Q: What surface does the binder cover on this quercetin dioxygenase-like cupin protein from Actinomycetes?

Target: MGESRIARAKDNVTEEYPWGHLDWFVSGALGNSDTLTVGRCTIEPGQANHAHYHPNCDEVLHVLRGTIRHRLDDEYFEMSEGDTISIPSGRIHNATNVGAEQALLMITFSTPERQVVSADAGTTAE

Starting minibinder: KIKIENPYLSEEDQEYMIEYMKKNHKPILEELVKLLKNGASEEEVKEAARKILEEKYNSKYSAEGFVELAVEIAKEEAQ

Here is the predicted structure of the unmutated complex.
Amino acid sequence: MGESRIARAKDNVTEEYPWGHLDWFVSGALGNSDTLTVGRCTIEPGQANHAHYHPNCDEVLHVLRGTIRHRLDDEYFEMSEGDTISIPSGRIHNATNVGAEQALLMITFSTPERQVVSADAGTTAE
Amino acid sequence: KIKIENPYLSEEDQEYMIEYMKKNHKPILEELVKLLKNGASEEEVKEAARKILEEKYNSKYSAEGFVELAVEIAKEEAQ
């Protein structure tokens, strides 16, 4: 439970990756939700995050900017600004930024403490 | 067949991106082809691609997947 209902942008927690970064706005660890995790994923042009799954939650991903190719197990979907995908718990997924601009993706998880399981370092789709 | 070495882009992702770029990013690719046909080195063409991404699309960091594929497409098209 958080002490403030407003997550100020200056206080966001950022995780850096070679492909881009994650910004966290709401979570149990931040103290401002007992039920949800909310953040934003930024993927650089021509980059993709690792394939993974969440054993403990569903995820909703909404494209704020850019164009991605989103993988869900063996299915692939091109998504652009305004599009949303619901990712059930346990499904392997990732996103590839196929565009020329940063892809900005709002991400929401049905848990205050998101768990991530890598699909294996060698399971990027070849 | 166009292919780059990238730990974050599978061959299948690259095939998809190549087709997407040819369809949706023709102005970028045409500019790079022009540079190659006018004698620019591969590194000069990569730098031009980086500048386009930075200036038009506000991409600041490791866009090398896009840059490398764009240059390889342009090299193929310039032949």
């Amino acid at each position: 439970m958080g002490e403030s209902r407003i997550a100020r942008a200056k206080d966001n927690v950022t995780e850096e990756y070679p492909w881009g970064h994650l910004d966290w706005f709401v979570s149990g660890a931040l103290g401002n939700s007992d039920t949800l995790t909310v953040g934003r994923c930024t993927i650089e042009p021509g980059q993709a995050n690792h394939a993974h799954y969440h054993p403990n939650c569903d995820e909703v991903l909404h494209v704020l900017r850019g164009t991605i190719r989103h993988r869900l197990d063996d299915e692939y979907f091109e998504m652009s600004e305004g599009d949303t995908i619901s990712i059930p718990s346990g499904r392997i997924h990732n996103a590839t930024n196929v565009g020329a601009e940063q892809a900005l993706l709002m991400i929401t998880f049905s848990t205050p403490e998101r768990q991530v399981v890598s699909a294996d370092a060698g399971t990027t789709a070849e | 067949k166009i292919k780059i070495e990238n730990p974050y882009l599978s061959e299948e992702d690259q095939e998809y991106m190549i087709e997407y770029m040819k369809k949706n990013h023709k102005p970028i690719l045409e500019e790079l082809v022009k540079l190659l046909k006018n004698g620019a080195s591969e590194e000069e063409v990569k730098e031009a691609a980086r500048k386009i991404l930075e200036e038009k699309y506000n991409s600041k960091y490791s866009a090398e997947g896009f840059v490398e594929l764009a240059v390889e497409i342009a090299k193929e098209e310039a032949q």

A: The site is a patch of loops and adjoining strands. All structures and outcomes here are computed, with none measured by experiment.

Q: Do E12D, D13S and L53S strengthen, weaken or preserve binding?

A: They weaken it, by this estimate. They shorten side chains in the binder's first two helices, but neither version docks convincingly, so contacts cannot explain why. The start stays.

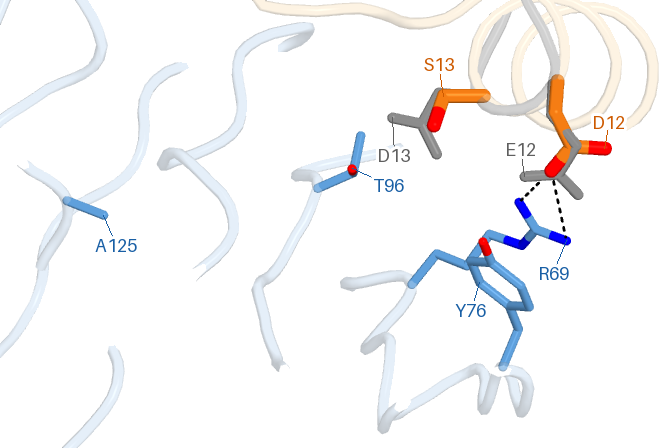
E12D and D13S near target Arg69, Tyr76, Thr96 and Ala125, with old side chains gray, new ones orange and target residues blue. Each close-up shows one of several predicted models, with close polar atoms joined by dashes; some don't hold up in repeat predictions, and the text doesn't count them.

Q: How would you classify Y61G with S62G?

A: Strongly affinity-enhancing, as predicted, and both carry forward. A credible pose appears: in a binder loop, Gly61 grazes target Glu44 and Gly62's backbone hydrogen-bonds to target Gln47. Shedding side chains may let the loop bend and approach closely.

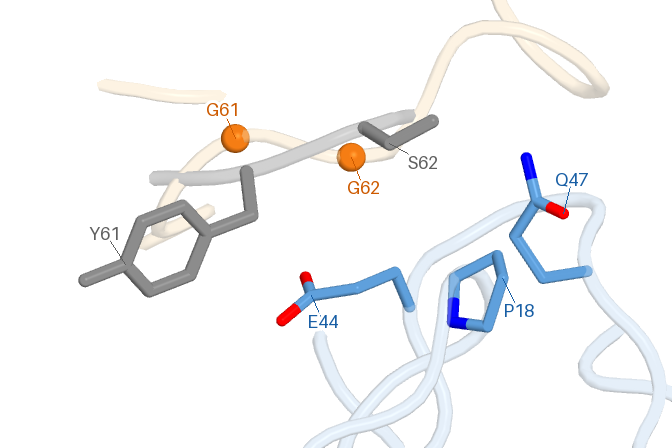
S62G and Y61G near target Pro18, Glu44 and Gln47.

Q: Y20W with K60L: keep, cut or indifferent?

A: Cut; predicted binding worsens sharply and the pose becomes uncertain. Tyr20, in the binder's first helix, hydrogen-bonds to target Thr67 and rests against Thr67, Glu78 and Val98. Tryptophan is bulkier and lacks its hydroxyl, which may matter more than replacing the peripheral Lys60.

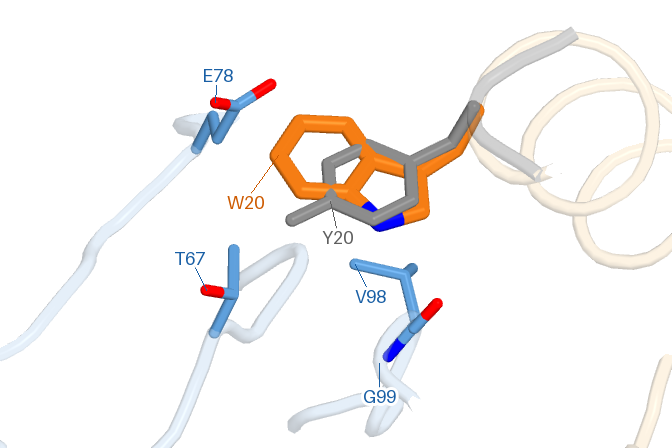
Y20W near target Thr67, Glu78, Val98 and Gly99.

Q: Will K60L and G62A let the binder engage more strongly?

A: No, less strongly in the model, so both are dropped. Leu60 skims target Glu44 and Gln102 as lysine does, but Ala62 loses glycine's backbone hydrogen bond to target Gln47. Even a methyl group may disturb this loop.

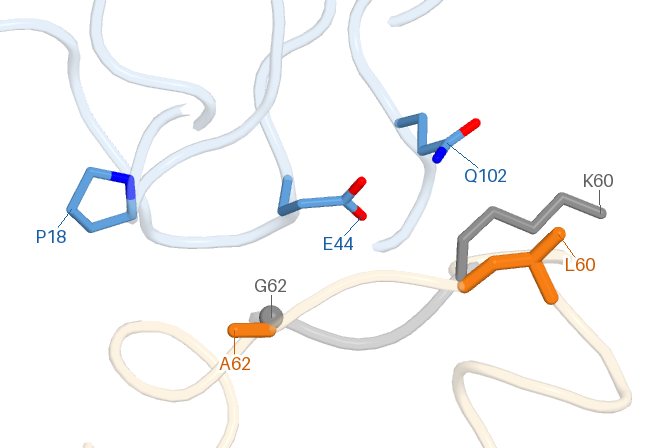
G62A and K60L near target Pro18, Glu44 and Gln102.

Q: What is the expected effect of L9A, I28A and A63L?

A: They are expected to diminish binding greatly, leaving no reliable pose. Binder Leu9 lies against target Gly46, and Ile28 only brushes target Ala100; alanine trims both. Ala63, in a binder loop, sits on target Pro45, where leucine may not fit.

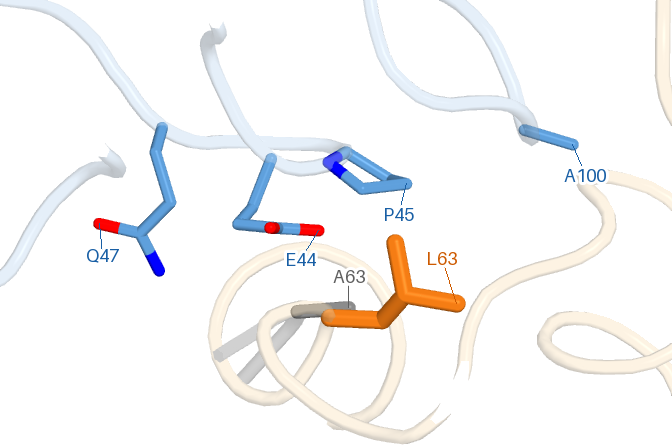
A63L, overlaid on the earlier design's pose, near target Glu44, Pro45, Gln47 and Ala100.

Q: With D13M, Y16W and F66Q, does the design keep, gain or lose binding?

A: It likely loses much of it, and docking becomes doubtful. In the binder's first helix, Asp13 forms a salt bridge with target Arg69 and Tyr16 hydrogen-bonds to target Glu78. In its third, Phe66 covers target Pro45, Gly99 and Ala100. Losing the charge, the hydroxyl or that nonpolar ring could each hurt.

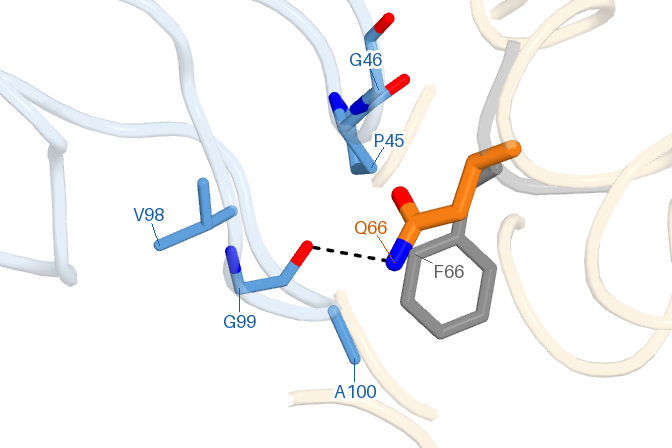
F66Q near target Pro45, Gly46, Val98, Gly99 and Ala100.

Q: What is your estimate for Y57V with F66L?

A: Binding weakens greatly, by this estimate, with no dependable pose. Tyr57, in the binder's second helix, leans on target Ala100 and Glu101, near the patch under Phe66. Both replacements are hydrophobic, but may lack the rings' reach and flat faces.

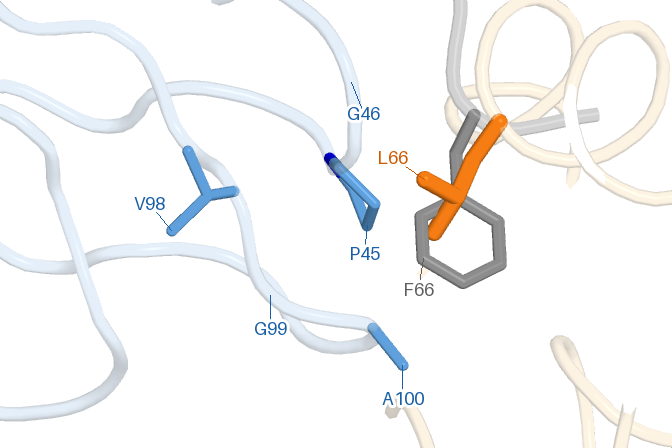
F66L near target Pro45, Gly46, Val98, Gly99 and Ala100.

Q: How would you classify L9V, M17I and K60Q?

A: Affinity-enhancing in the prediction, and all join the best design so far. Binder residue 9 shifts from target Gly46 to Gln47, Ile17 keeps methionine's contacts with target Gly46 and Val98, and Gln60 settles against target Gln102. Binder Phe66 gains a backbone hydrogen bond with target Pro45, and Tyr20 reaches target Gly99. The fit seems snugger, though no single change can be credited.

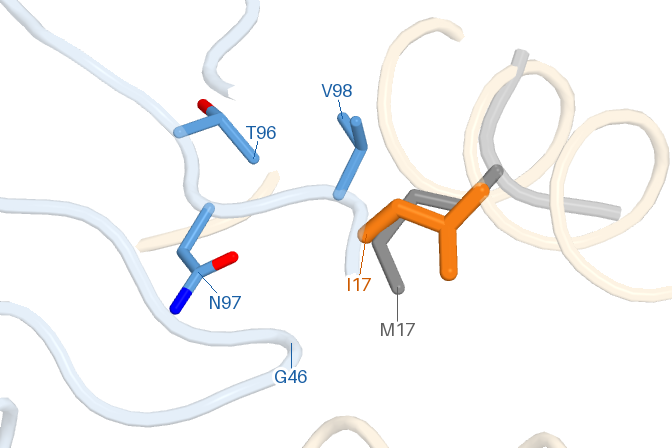
M17I near target Gly46, Thr96, Asn97 and Val98.

Q: What is your call on I17E with G65P?

A: Cut; modelled binding worsens sharply. Binder Glu17 keeps target Val98 but loses Gly46, and puts a charge where a nonpolar side chain sits. Pro65, in the binder's third helix, touches target Gly46 and Gln47 more than glycine does, yet Phe66's backbone bond disappears, perhaps because proline distorts the local backbone.

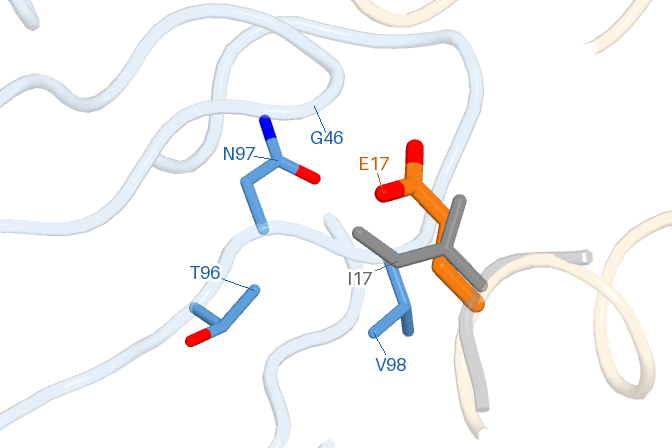
I17E near target Gly46, Thr96, Asn97 and Val98.

Q: Will G61Y and G65L make the binder engage more strongly?

A: No, far less strongly, as computed. Like the glycines, binder Tyr61 and Leu65 only graze the target, at Glu44 and Gly46 respectively. Hydrogen bonds from binder Asn6 to target Gln47 and from Phe66 to target Pro45 vanish, suggesting that added bulk shifts the binder.

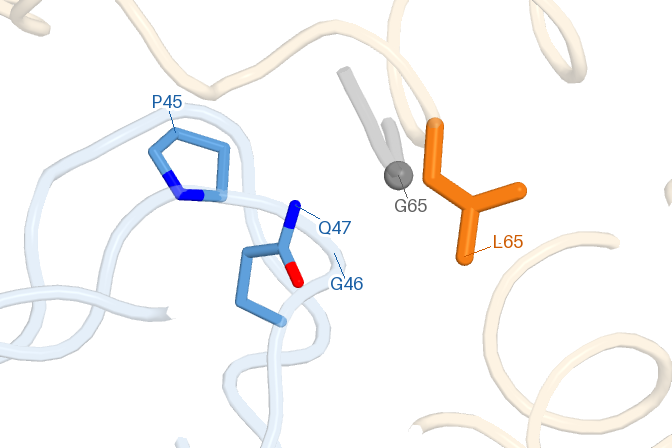
G65L near target Pro45, Gly46 and Gln47.

Q: What should I expect from Y20Q, A63Y and F66S?

A: Greatly diminished binding is expected, with no trustworthy pose. The binder loses the rings that cover target Thr67, Val98, Gly99 and Ala100, while tyrosine may crowd target Pro45 where alanine fits.

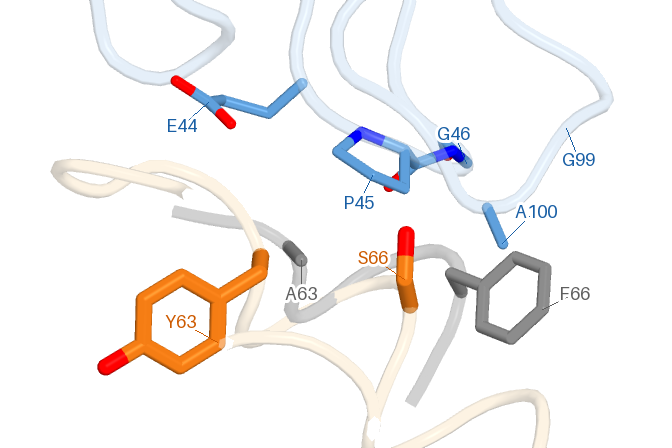
F66S and A63Y, overlaid on the earlier design's pose, near target Glu44, Pro45, Gly46, Gly99 and Ala100.

Q: Is binding kept, gained or lost with Y8F, E64N and F66P?

A: Much is likely lost, and placement becomes uncertain. Tyr8, in a binder loop, nestles against target Pro18, Trp19 and His50; phenylalanine keeps its ring. Binder Glu64 hardly meets target Gln47. Proline at 66 is the likelier culprit, removing both an aromatic ring and a backbone NH.

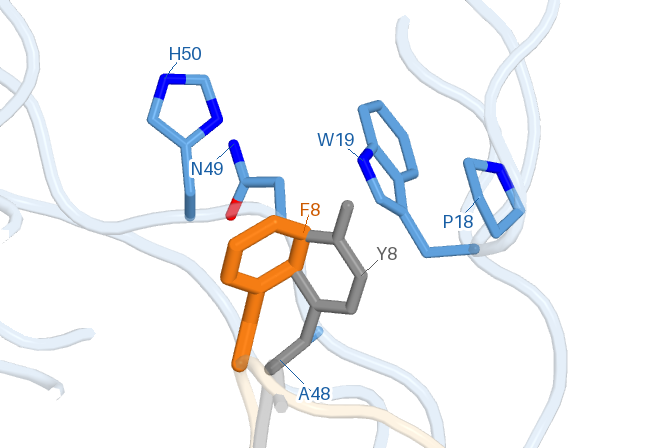
Y8F near target Pro18, Trp19, Ala48, Asn49 and His50.

Q: Do L53T, E64M and F66Q strengthen, weaken or preserve binding?

A: They weaken it greatly, by this estimate, and no clear pose remains. Binder Leu53 and Phe66 both press on target Ala100, which polar replacements probably cover poorly. Binder position 64 offers little contact to lose.

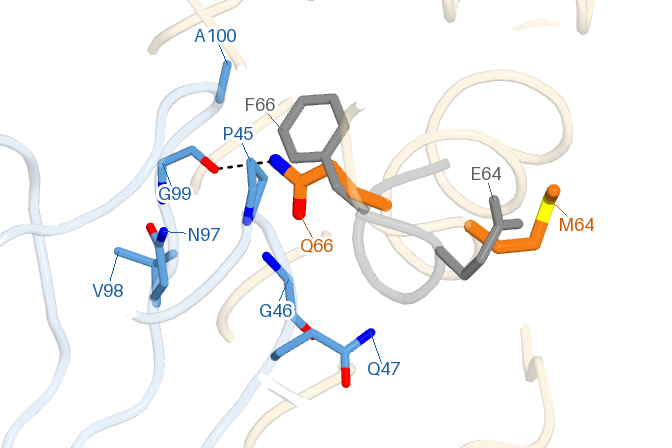
F66Q and E64M near target Pro45, Gly46, Gln47 and Asn97 through Ala100.

Q: How would you classify Y8M, V9N and F66W?

A: Strongly affinity-reducing in the model. Binder Met8 keeps target Trp19 but loses Pro18 and His50, Asn9 leaves target Gln47, and Trp66 loses the backbone bond with target Pro45. They form new hydrogen bonds to the backbone of target Ala48, Gly46 and Gly99, respectively, which apparently cannot replace the original fit.

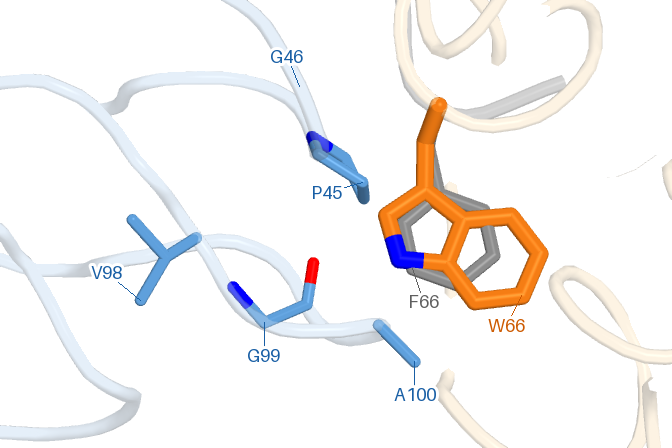
F66W near target Pro45, Gly46, Val98, Gly99 and Ala100.

Q: D13N with F66Y: keep, cut or indifferent?

A: Cut; predicted binding worsens. Binder Asn13 hydrogen-bonds to target Arg69 and Thr96, but, being neutral, gives up the salt bridge. Tyr66 retains phenylalanine's contacts, while binder His25 loses its hydrogen bond to target Ala100's backbone. Either change could be responsible.

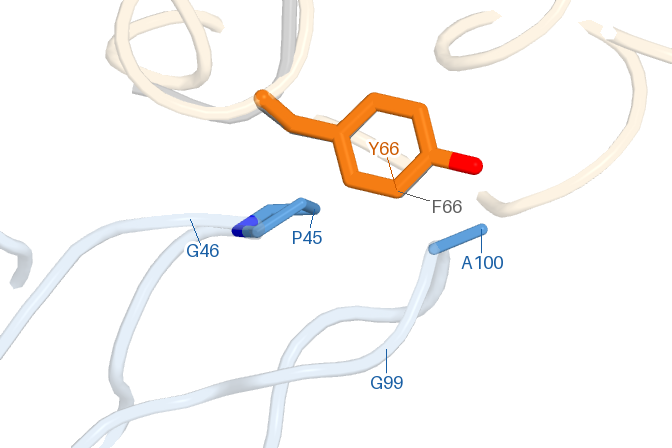
F66Y near target Pro45, Gly46, Gly99 and Ala100.

Q: Will Y20H, N58G and F66S let the binder engage more strongly?

A: No, far less strongly by prediction, without a convincing pose. Binder Asn58 only skirts target Arg65 and Gln102. More probably, histidine falls short of tyrosine's reach toward target Thr67, and serine leaves target Pro45 uncovered.

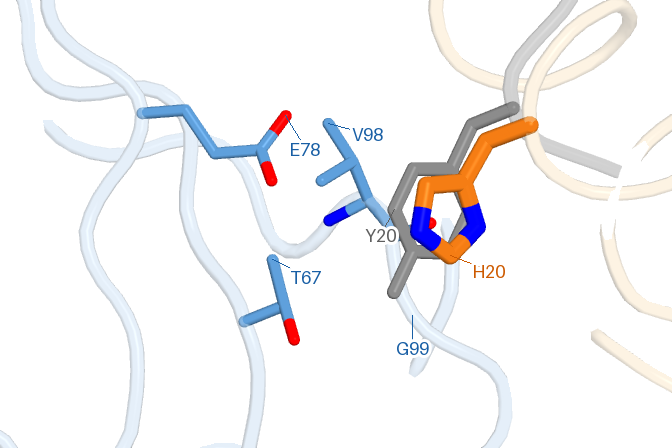
Y20H near target Thr67, Glu78, Val98 and Gly99.

Q: Which design is best overall?

A: The one carrying L9V, M17I, K60Q, Y61G and S62G. Its interface is confidently modelled, and its predicted binding far exceeds the start's.

Final design: KIKIENPYVSEEDQEYIIEYMKKNHKPILEELVKLLKNGASEEEVKEAARKILEEKYNSQGGAEGFVELAVEIAKEEAQ

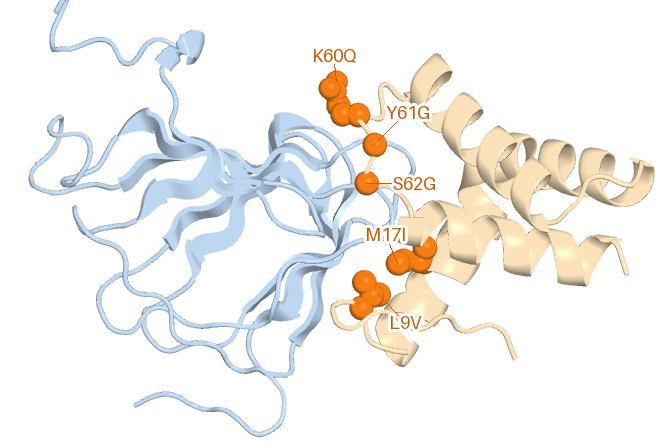
The final complex, with the target pale blue, the binder pale orange and side chains that differ from the start as orange spheres.

Q: What does this target want from a binder?

A: The predictions favor close nonpolar cover of its loops: binder Phe66 over target Pro45, Gly99 and Ala100, flanked by Leu53 and Tyr57, with Ile17 on target Val98 and Tyr8 against target Pro18, Trp19 and His50. On the strands, they favor acidic binder residues 12 and 13 facing target Arg69, and tyrosines at 16 and 20 bonding to target Glu78 and Thr67. Near target Glu44 to Gln47, they favor small binder residues: glycines at 61, 62 and 65, and alanine at 63.

They disfavor bulk at those small positions, charge at 17, neutralizing Asp13, and replacing Tyr20 or Phe66. Since every design combines changes, each single-position preference remains an inference.